# Editing a nanobody against a YolD-like protein

The target was a YolD-like family protein from Paenibacillus, and the sequence used may represent only one domain of it. The site combined loops, adjoining strand residues and a small part of a helix.

Target sequence: MYAVPKPGKKTKSSRPSRDDFELQELAEKLEEAKESNARLNLTVWRMPEQVQGTIDKLDPGTQRVHIQTRFDGMLKVPFIDILSAERVE

Starting nanobody (VHH) sequence: EVQLVESGGGVVQPGGSLRLSCAASGSISSIKYMAWYRQAPGKQRELVALISSRGNTRSADSVKGRFTISRVNAKDTVYLQMNSLRPEDTALYYCYMLIEEDDDYSVYWGQGTLVTVSS

Backbone model:
């Protein structure tokens, strides 16, 4: 017996996993970008599009990264939801 | 808890128009993004159009010039006006909202409203 997917029923999805080394590399990249005020293009889990902006704050107390976007204001995203970050030329 | 309720789907002939609406219910703090996605049979879900809290809009190339996303600032409602509909627009259309609550954000999806474009 199997369940047939129905319209409107949400499909469970999970965030791509990363090991501690990958997460440490990401944290270092974000800290470097914050210190240099570099513009990044970030892929964030479940966001409708990539996020482009600068790092305003990495908040260890909330585990959020504050990203200042040009037109959409400040986004406060969980660090663990950031899948990749690349510098914008 | 926030729930999204879509409406406006249906069957329409090629070249016709439909207007989808989506209203959020519950206690709403700050909506950062509203969007429409669609998923056709056998395809991956794709972003159709997006509107930010500041009113800036973006849409997929496949619907540019035909679909318009809009919102009513006094209400937590987003619309998708679909003109010049084509058979390839046939899909289940989903409402999406990103809502900022305190120092976090939550993603909400609607259940979907079916749009069928057939001759």
């Amino acid at each position: 017996m199997y369940a047939v997917p129905k319209p409107g029923k949400k499909t469970k999805s999970s965030r791509p996993s990363r090991d501690d080394f990958e997460l440490q590399e990401l944290a270092e990249k974000l800290e470097e970008a914050k210190e240099s005020n570099a513009r990044l293009n970030l892929t964030v889990w479940r966001m409708p599009e990539q996020v482009q902006g600068t790092i305003d704050k990495l908040d260890p107390g909330t585990q959020r990264v504050h990203i200042q976007t040009r037109f959409d204001g400040m986004l406060k995203v969980p660090f663990i939801d950031i899948l990749s970050a690349e510098r914008v030329e | 808890e926030v729930q999204l309720v879509e409406s406006g789907g249906g069957v329409v002939q090629p070249g016709g128009s439909l207007r989808l609406s989506c209203a959020a219910s519950g206690s709403i703090s700050s909506i950062k993004y509203m969007a429409w996605y669609r998923q056709a049979p056998g395809k991956q879900r794709e972003l159709v159009a997006l509107i930010s809290s500041r009113g800036n809009t973006r849409s997929a190339d496949s619907v540019k010039g035909r679909f318009t996303i809009s919102r009513v600032n006094a209400k937590d409602t987003v619309y998708l006006q679909m003109n010049s509909l084509r058979p390839e627009d046939t899909a289940l259309y989903y409402c999406y909202m990103l809502i900022e609550e305190d120092d976090d954000y939550s993603v909400y999806w609607g259940q979907g409203t079916l749009v069928t474009v057939s001759s």

Numbering runs sequentially along each chain rather than following an antibody scheme. At the outset, the nanobody covered the target loop R46–E49 and reached target R64, D72, L75, V77, P78 and D81, using all three CDRs and part of its framework.

All structures and binding outcomes came from a prediction model, with nothing measured at the bench. Each step was made from, and compared with, the best design so far, called the reference.

## 1. Y33F and Y105M

Binder Y33, in CDR1, lay against target P48, D72 and L75 and hydrogen-bonded to D72. Binder Y105, in CDR3, contacted target M47, V77 and P78 and hydrogen-bonded to D81. With Y33F and Y105M together, the design was predicted to bind worse, and the start remained the reference.

The model could not place the variant reliably. Both edits removed a hydroxyl and one also removed a ring, so lost hydrogen bonds or poorer packing could have been responsible, at either position.

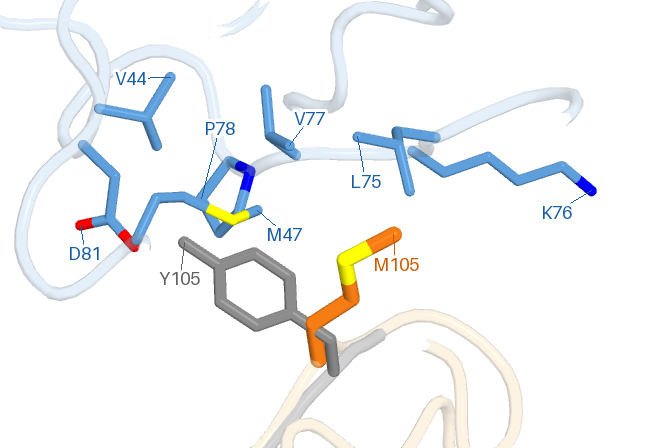
Y105M laid onto the earlier pose near target M47, V77, P78 and D81, with the old side chain gray, the new one orange and target residues blue. Dashes in these pictures mark polar contacts in a single prediction; the discussion ignores those that don't recur across predictions.

## 2. E100D

E100D shortened an acidic CDR3 side chain that had no consistent contact with the target. Predicted affinity increased, and this became the reference.

The nanobody shifted, and D100 formed a salt bridge with target R64. The backbone hydrogen bond to R64 also passed from binder D103 to D102. Aspartate has the same charge as glutamate with one less methylene, so the gain probably came from geometry.

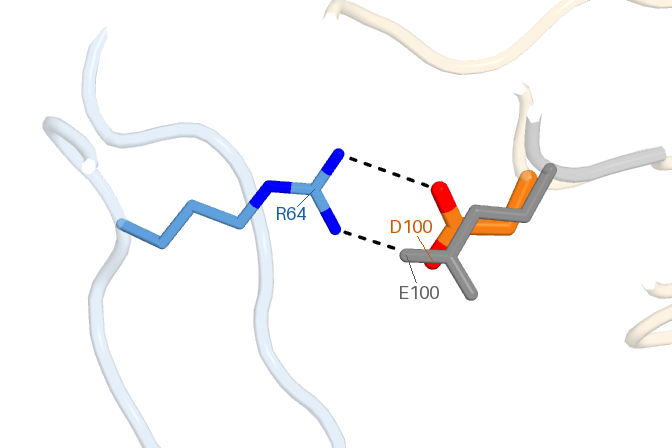
E100D beside target R64, with the old binder laid onto the new pose.

## 3. Y96D and S106K

Y96D and S106K both altered CDR3. Y96 had hydrogen-bonded to the backbone of target R46 and rested on P48, while binder S106 had hydrogen-bonded to target K10. The pair was far inferior by the score and was discarded.

No dependable arrangement of the complex emerged. Losing the tyrosine's contacts was a plausible cause, but this step alone could not separate the edits.

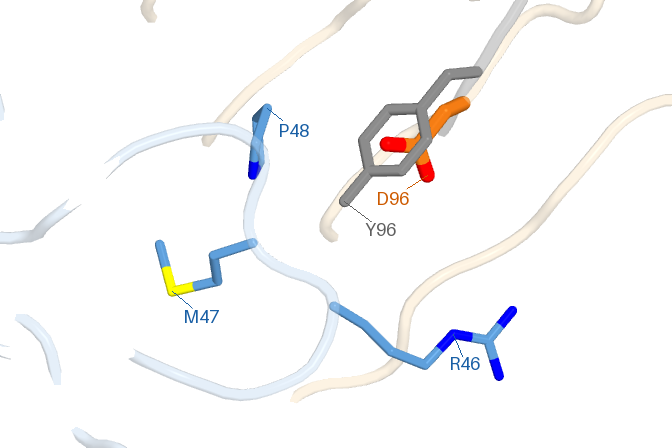
Y96D near target R46, M47 and P48.

## 4. Y96D

Y96D was next made alone, replacing the tyrosine that met target R46 and P48 while leaving binder S106 intact. This design was predicted to bind far worse, so the reference stood.

Its placement was again uncertain. Y96D was thus sufficient for a large loss, though the effect of S106K remained unknown. Aspartate was probably too short to reach the target backbone, and it offered no ring to cover the proline.

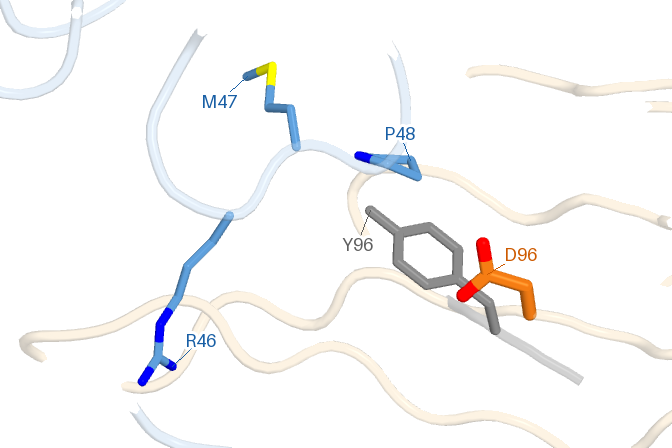
The single edit Y96D with target R46, M47 and P48.

## 5. V107E

Binder V107, in CDR3, sat against target R46, and V107E put a negative charge there. Predicted affinity decreased sharply, and the edit was dropped.

The model found no convincing way to dock the variant. An acid beside an arginine can look attractive, but arginine also offers a hydrocarbon stem for packing, which the compact valine may have suited better.

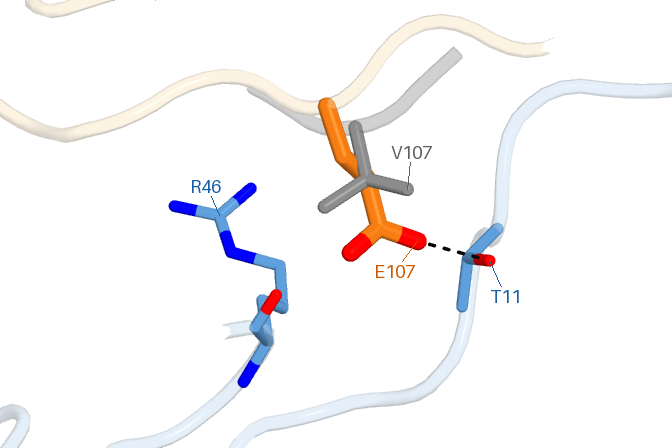
V107E near target T11 and R46.

## 6. S106G and Y108N

S106G and Y108N changed two CDR3 residues that touched target K10, the serine through a hydrogen bond and the tyrosine through packing. By the model, the variant was less likely to bind, and neither edit was kept.

The new contacts could not be read with confidence. Glycine may have loosened the loop, or asparagine may have been a poor substitute for the aromatic ring.

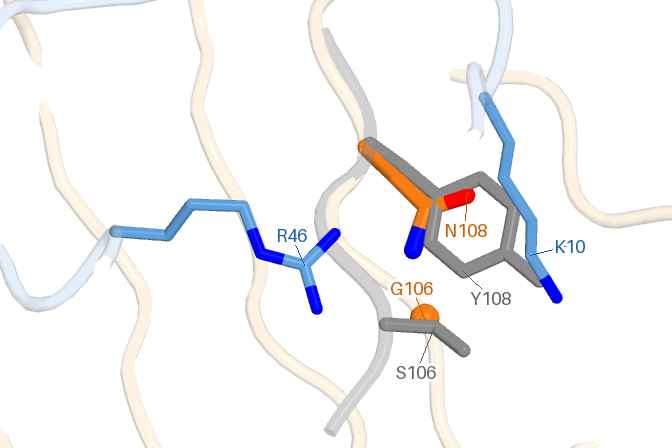
Y108N and S106G laid onto the earlier pose, near target K10 and R46.

## 7. D104P

D104P replaced a CDR3 aspartate that had originally paired with target R64 but now lay near the like-charged target D81. The edit was expected to hurt greatly and was rejected.

There was no trustworthy pose to inspect. Proline restricts the backbone and lacks an amide hydrogen, so distortion of the loop may have outweighed any relief from charge repulsion.

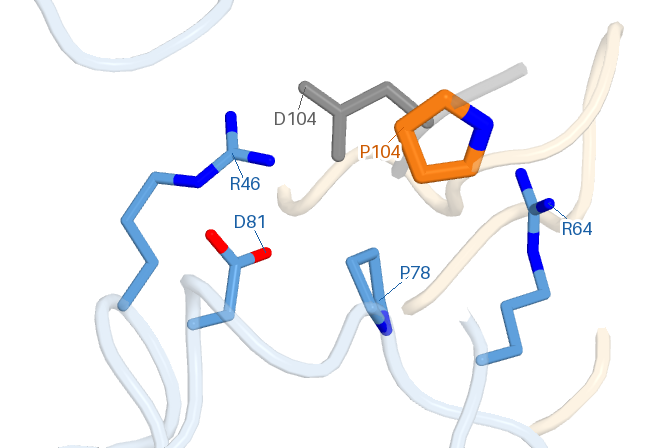
D104P among target R46, R64, P78 and D81.

## 8. V107K

V107K placed a positive charge where the binder's valine met target R46. The result was far inferior by the score, and valine stayed.

The binding geometry was unresolved. Repulsion from R46 could have contributed, but glutamate had also fared badly here. The simpler inference was that this position favored a compact nonpolar group over a long side chain of either charge.

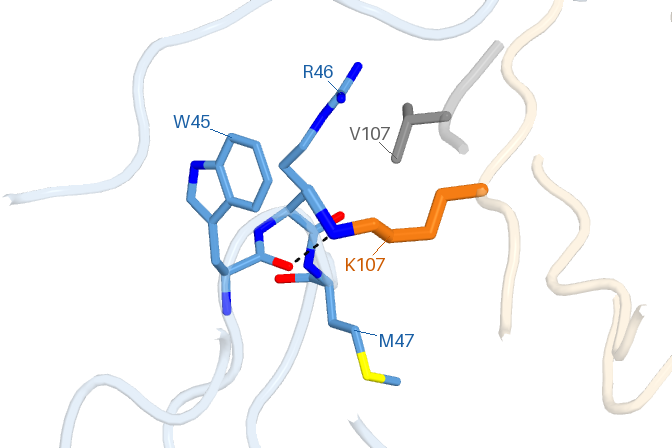
V107K beside target W45, R46 and M47.

## 9. D102G

Binder D102, in CDR3, hydrogen-bonded to target R64 through its backbone, and D102G removed its side chain. The design was predicted to bind better and became the reference.

G102 kept the same bond, which needed no side chain. Glycine may have eased the turn of the loop or reduced charge crowding in this acidic stretch of the binder.

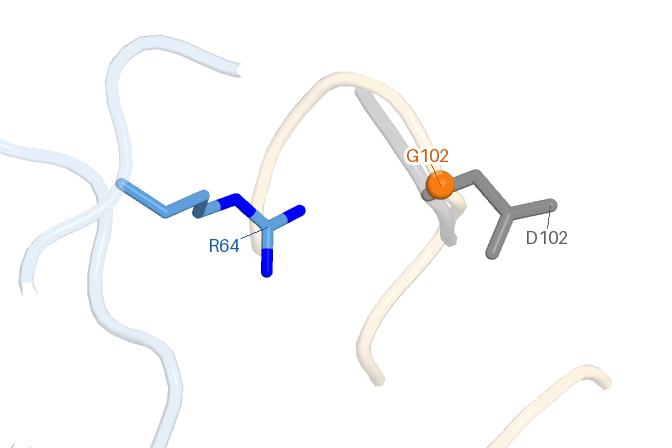
D102G next to target R64.

## 10. N56S

In CDR2, N56S shortened a residue that leaned on target F71 and hydrogen-bonded to its backbone. Predicted affinity rose, and the edit was carried forward.

S56 preserved both interactions and added a hydrogen bond to target D72, while binder S52 lost its own bond to D72. Since one bond replaced another, the benefit may have reflected a better fit of the small hydroxyl against this target loop.

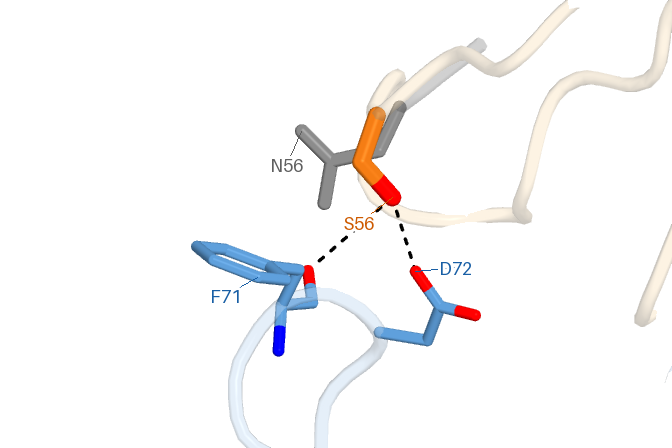
N56S with target F71 and D72.

## 11. D100E

D100E restored the original glutamate where the binder's aspartate formed a salt bridge with target R64. By the model, this design was much less likely to bind, so D100 was retained.

E100 also bridged to R64, but contacts changed elsewhere. Binder Y33 lost target L75, binder S56 lost both interactions with target F71, and binder S52 regained its bond to target D72. Accommodating the longer side chain apparently disturbed the other CDRs, even with the local salt bridge intact.

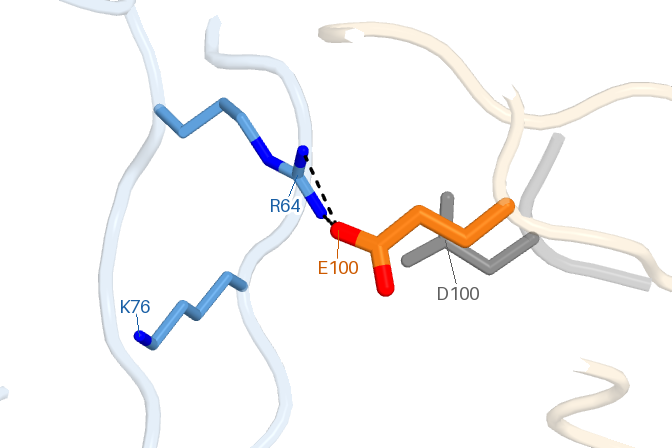
D100E near target R64 and K76.

## 12. I99A

I99A trimmed a CDR3 residue that had no persistent contact with the target. The edit was expected to help, and it joined the reference.

A99 made no regular contact either, and binder L50 lost its packing against target P48. The contacts did not explain the gain.

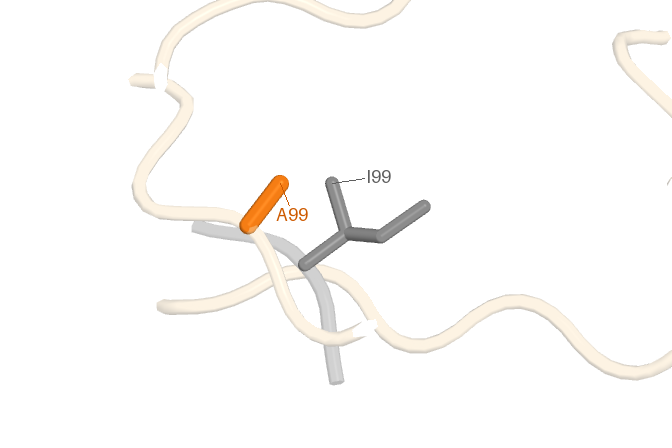
I99A, with no target residue close enough to be drawn.

## 13. K32V and S106V

K32V in CDR1 and S106V in CDR3 replaced residues that, by this stage, had no stable target partner. The pair was superior by the score, and both were kept.

The pose moved, with binder V32 just grazing target L75 and binder V106 brushing target R46. Such light contacts suggested an indirect effect, perhaps through loop shape, and neither edit could be credited alone.

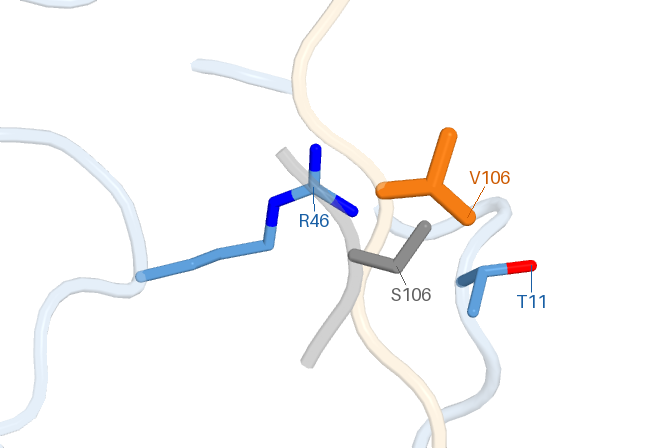
S106V near target T11 and R46.

## 14. Y33Q

Binder Y33 now nestled against target M47, P48, D72 and L75, still hydrogen-bonding to D72. With Y33Q, predicted affinity fell steeply, and the reference was unchanged.

Q33 kept the hydrogen bond but lost the ring's packing. The nanobody shifted, and its L47, L50 and R54 lost contact with target P48, E49 and G73, respectively. The broad ring therefore seemed to help seat the surrounding interface.

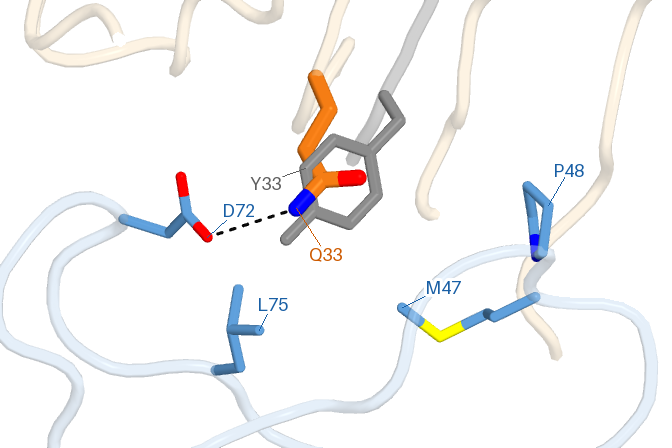
Y33Q among target M47, P48, D72 and L75.

## 15. Y33E

Y33E exchanged the same tyrosine, with its packing and its bond to target D72, for an acid. The variant was predicted to bind far worse and was set aside.

This time the model settled on no reliable pose. Glutamate lacked the ring, as glutamine had, and its charge may also have repelled D72.

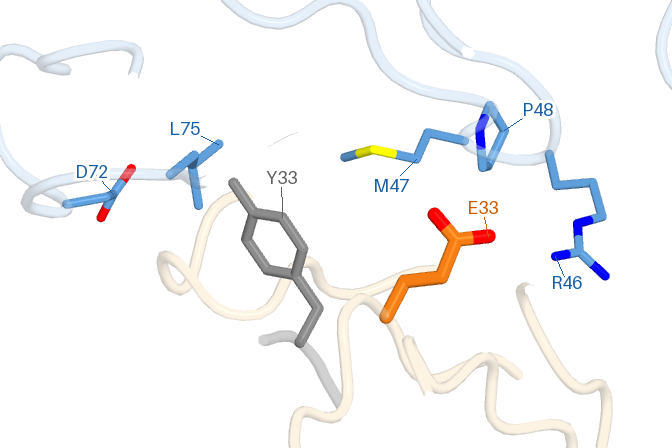
Y33E with target R46, M47, P48, D72 and L75.

## 16. V106Q

V106Q put a longer, polar side chain where the binder's valine only skimmed target R46. Predicted affinity was about the same, and the reference kept valine.

Q106 touched R46 just as lightly, suggesting that this peripheral position did not depend on valine in particular.

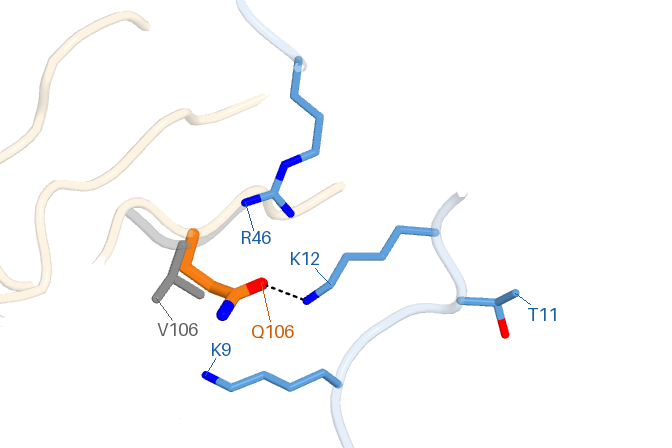
V106Q near target K9, T11, K12 and R46.

## The final design and what the target favored

The best design was the reference from step 13, carrying K32V, N56S, I99A, E100D, D102G and S106V. It was predicted to bind far better than the start, and its interface was modelled with confidence.

Final sequence: EVQLVESGGGVVQPGGSLRLSCAASGSISSIVYMAWYRQAPGKQRELVALISSRGSTRSADSVKGRFTISRVNAKDTVYLQMNSLRPEDTALYYCYMLADEGDDYVVYWGQGTLVTVSS

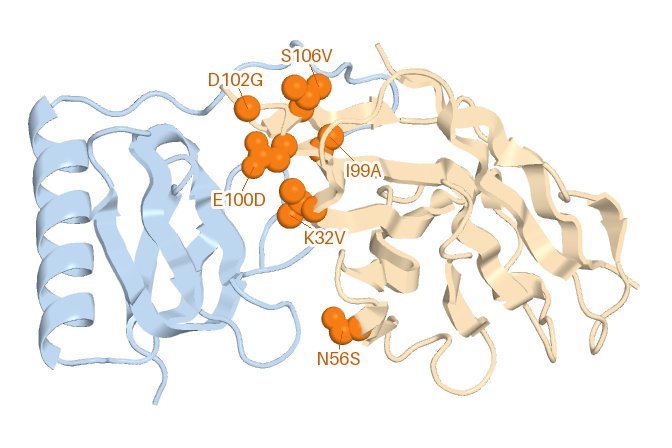
The final complex, with the target pale blue, the binder pale orange and side chains that differ from the start shown as orange spheres.

The predictions favored aromatic and nonpolar packing around target R46, M47 and P48. Single edits supported tyrosines at binder positions 33 and 96, each combining packing with a hydrogen bond, and a compact valine at 107. Binder Y37, L47, L50, L98 and Y105 completed this surface, although none was tested alone.

Around that patch, the model preferred short side chains: aspartate at binder position 100 and glycine at 102 for target R64, and serine at 56 for target F71 and D72. Binder R58, never edited, formed salt bridges with target E49 and D72. Alanine at binder position 99 and the valines at 32 and 106, taken as a pair, were favored despite little or no contact.

The predictions argued against replacing binder Y33 with glutamine or glutamate, putting aspartate at 96, charging 107, lengthening D100 or placing proline at 104. Keeping a hydrogen bond or salt bridge did not preserve predicted affinity when several packing contacts were lost.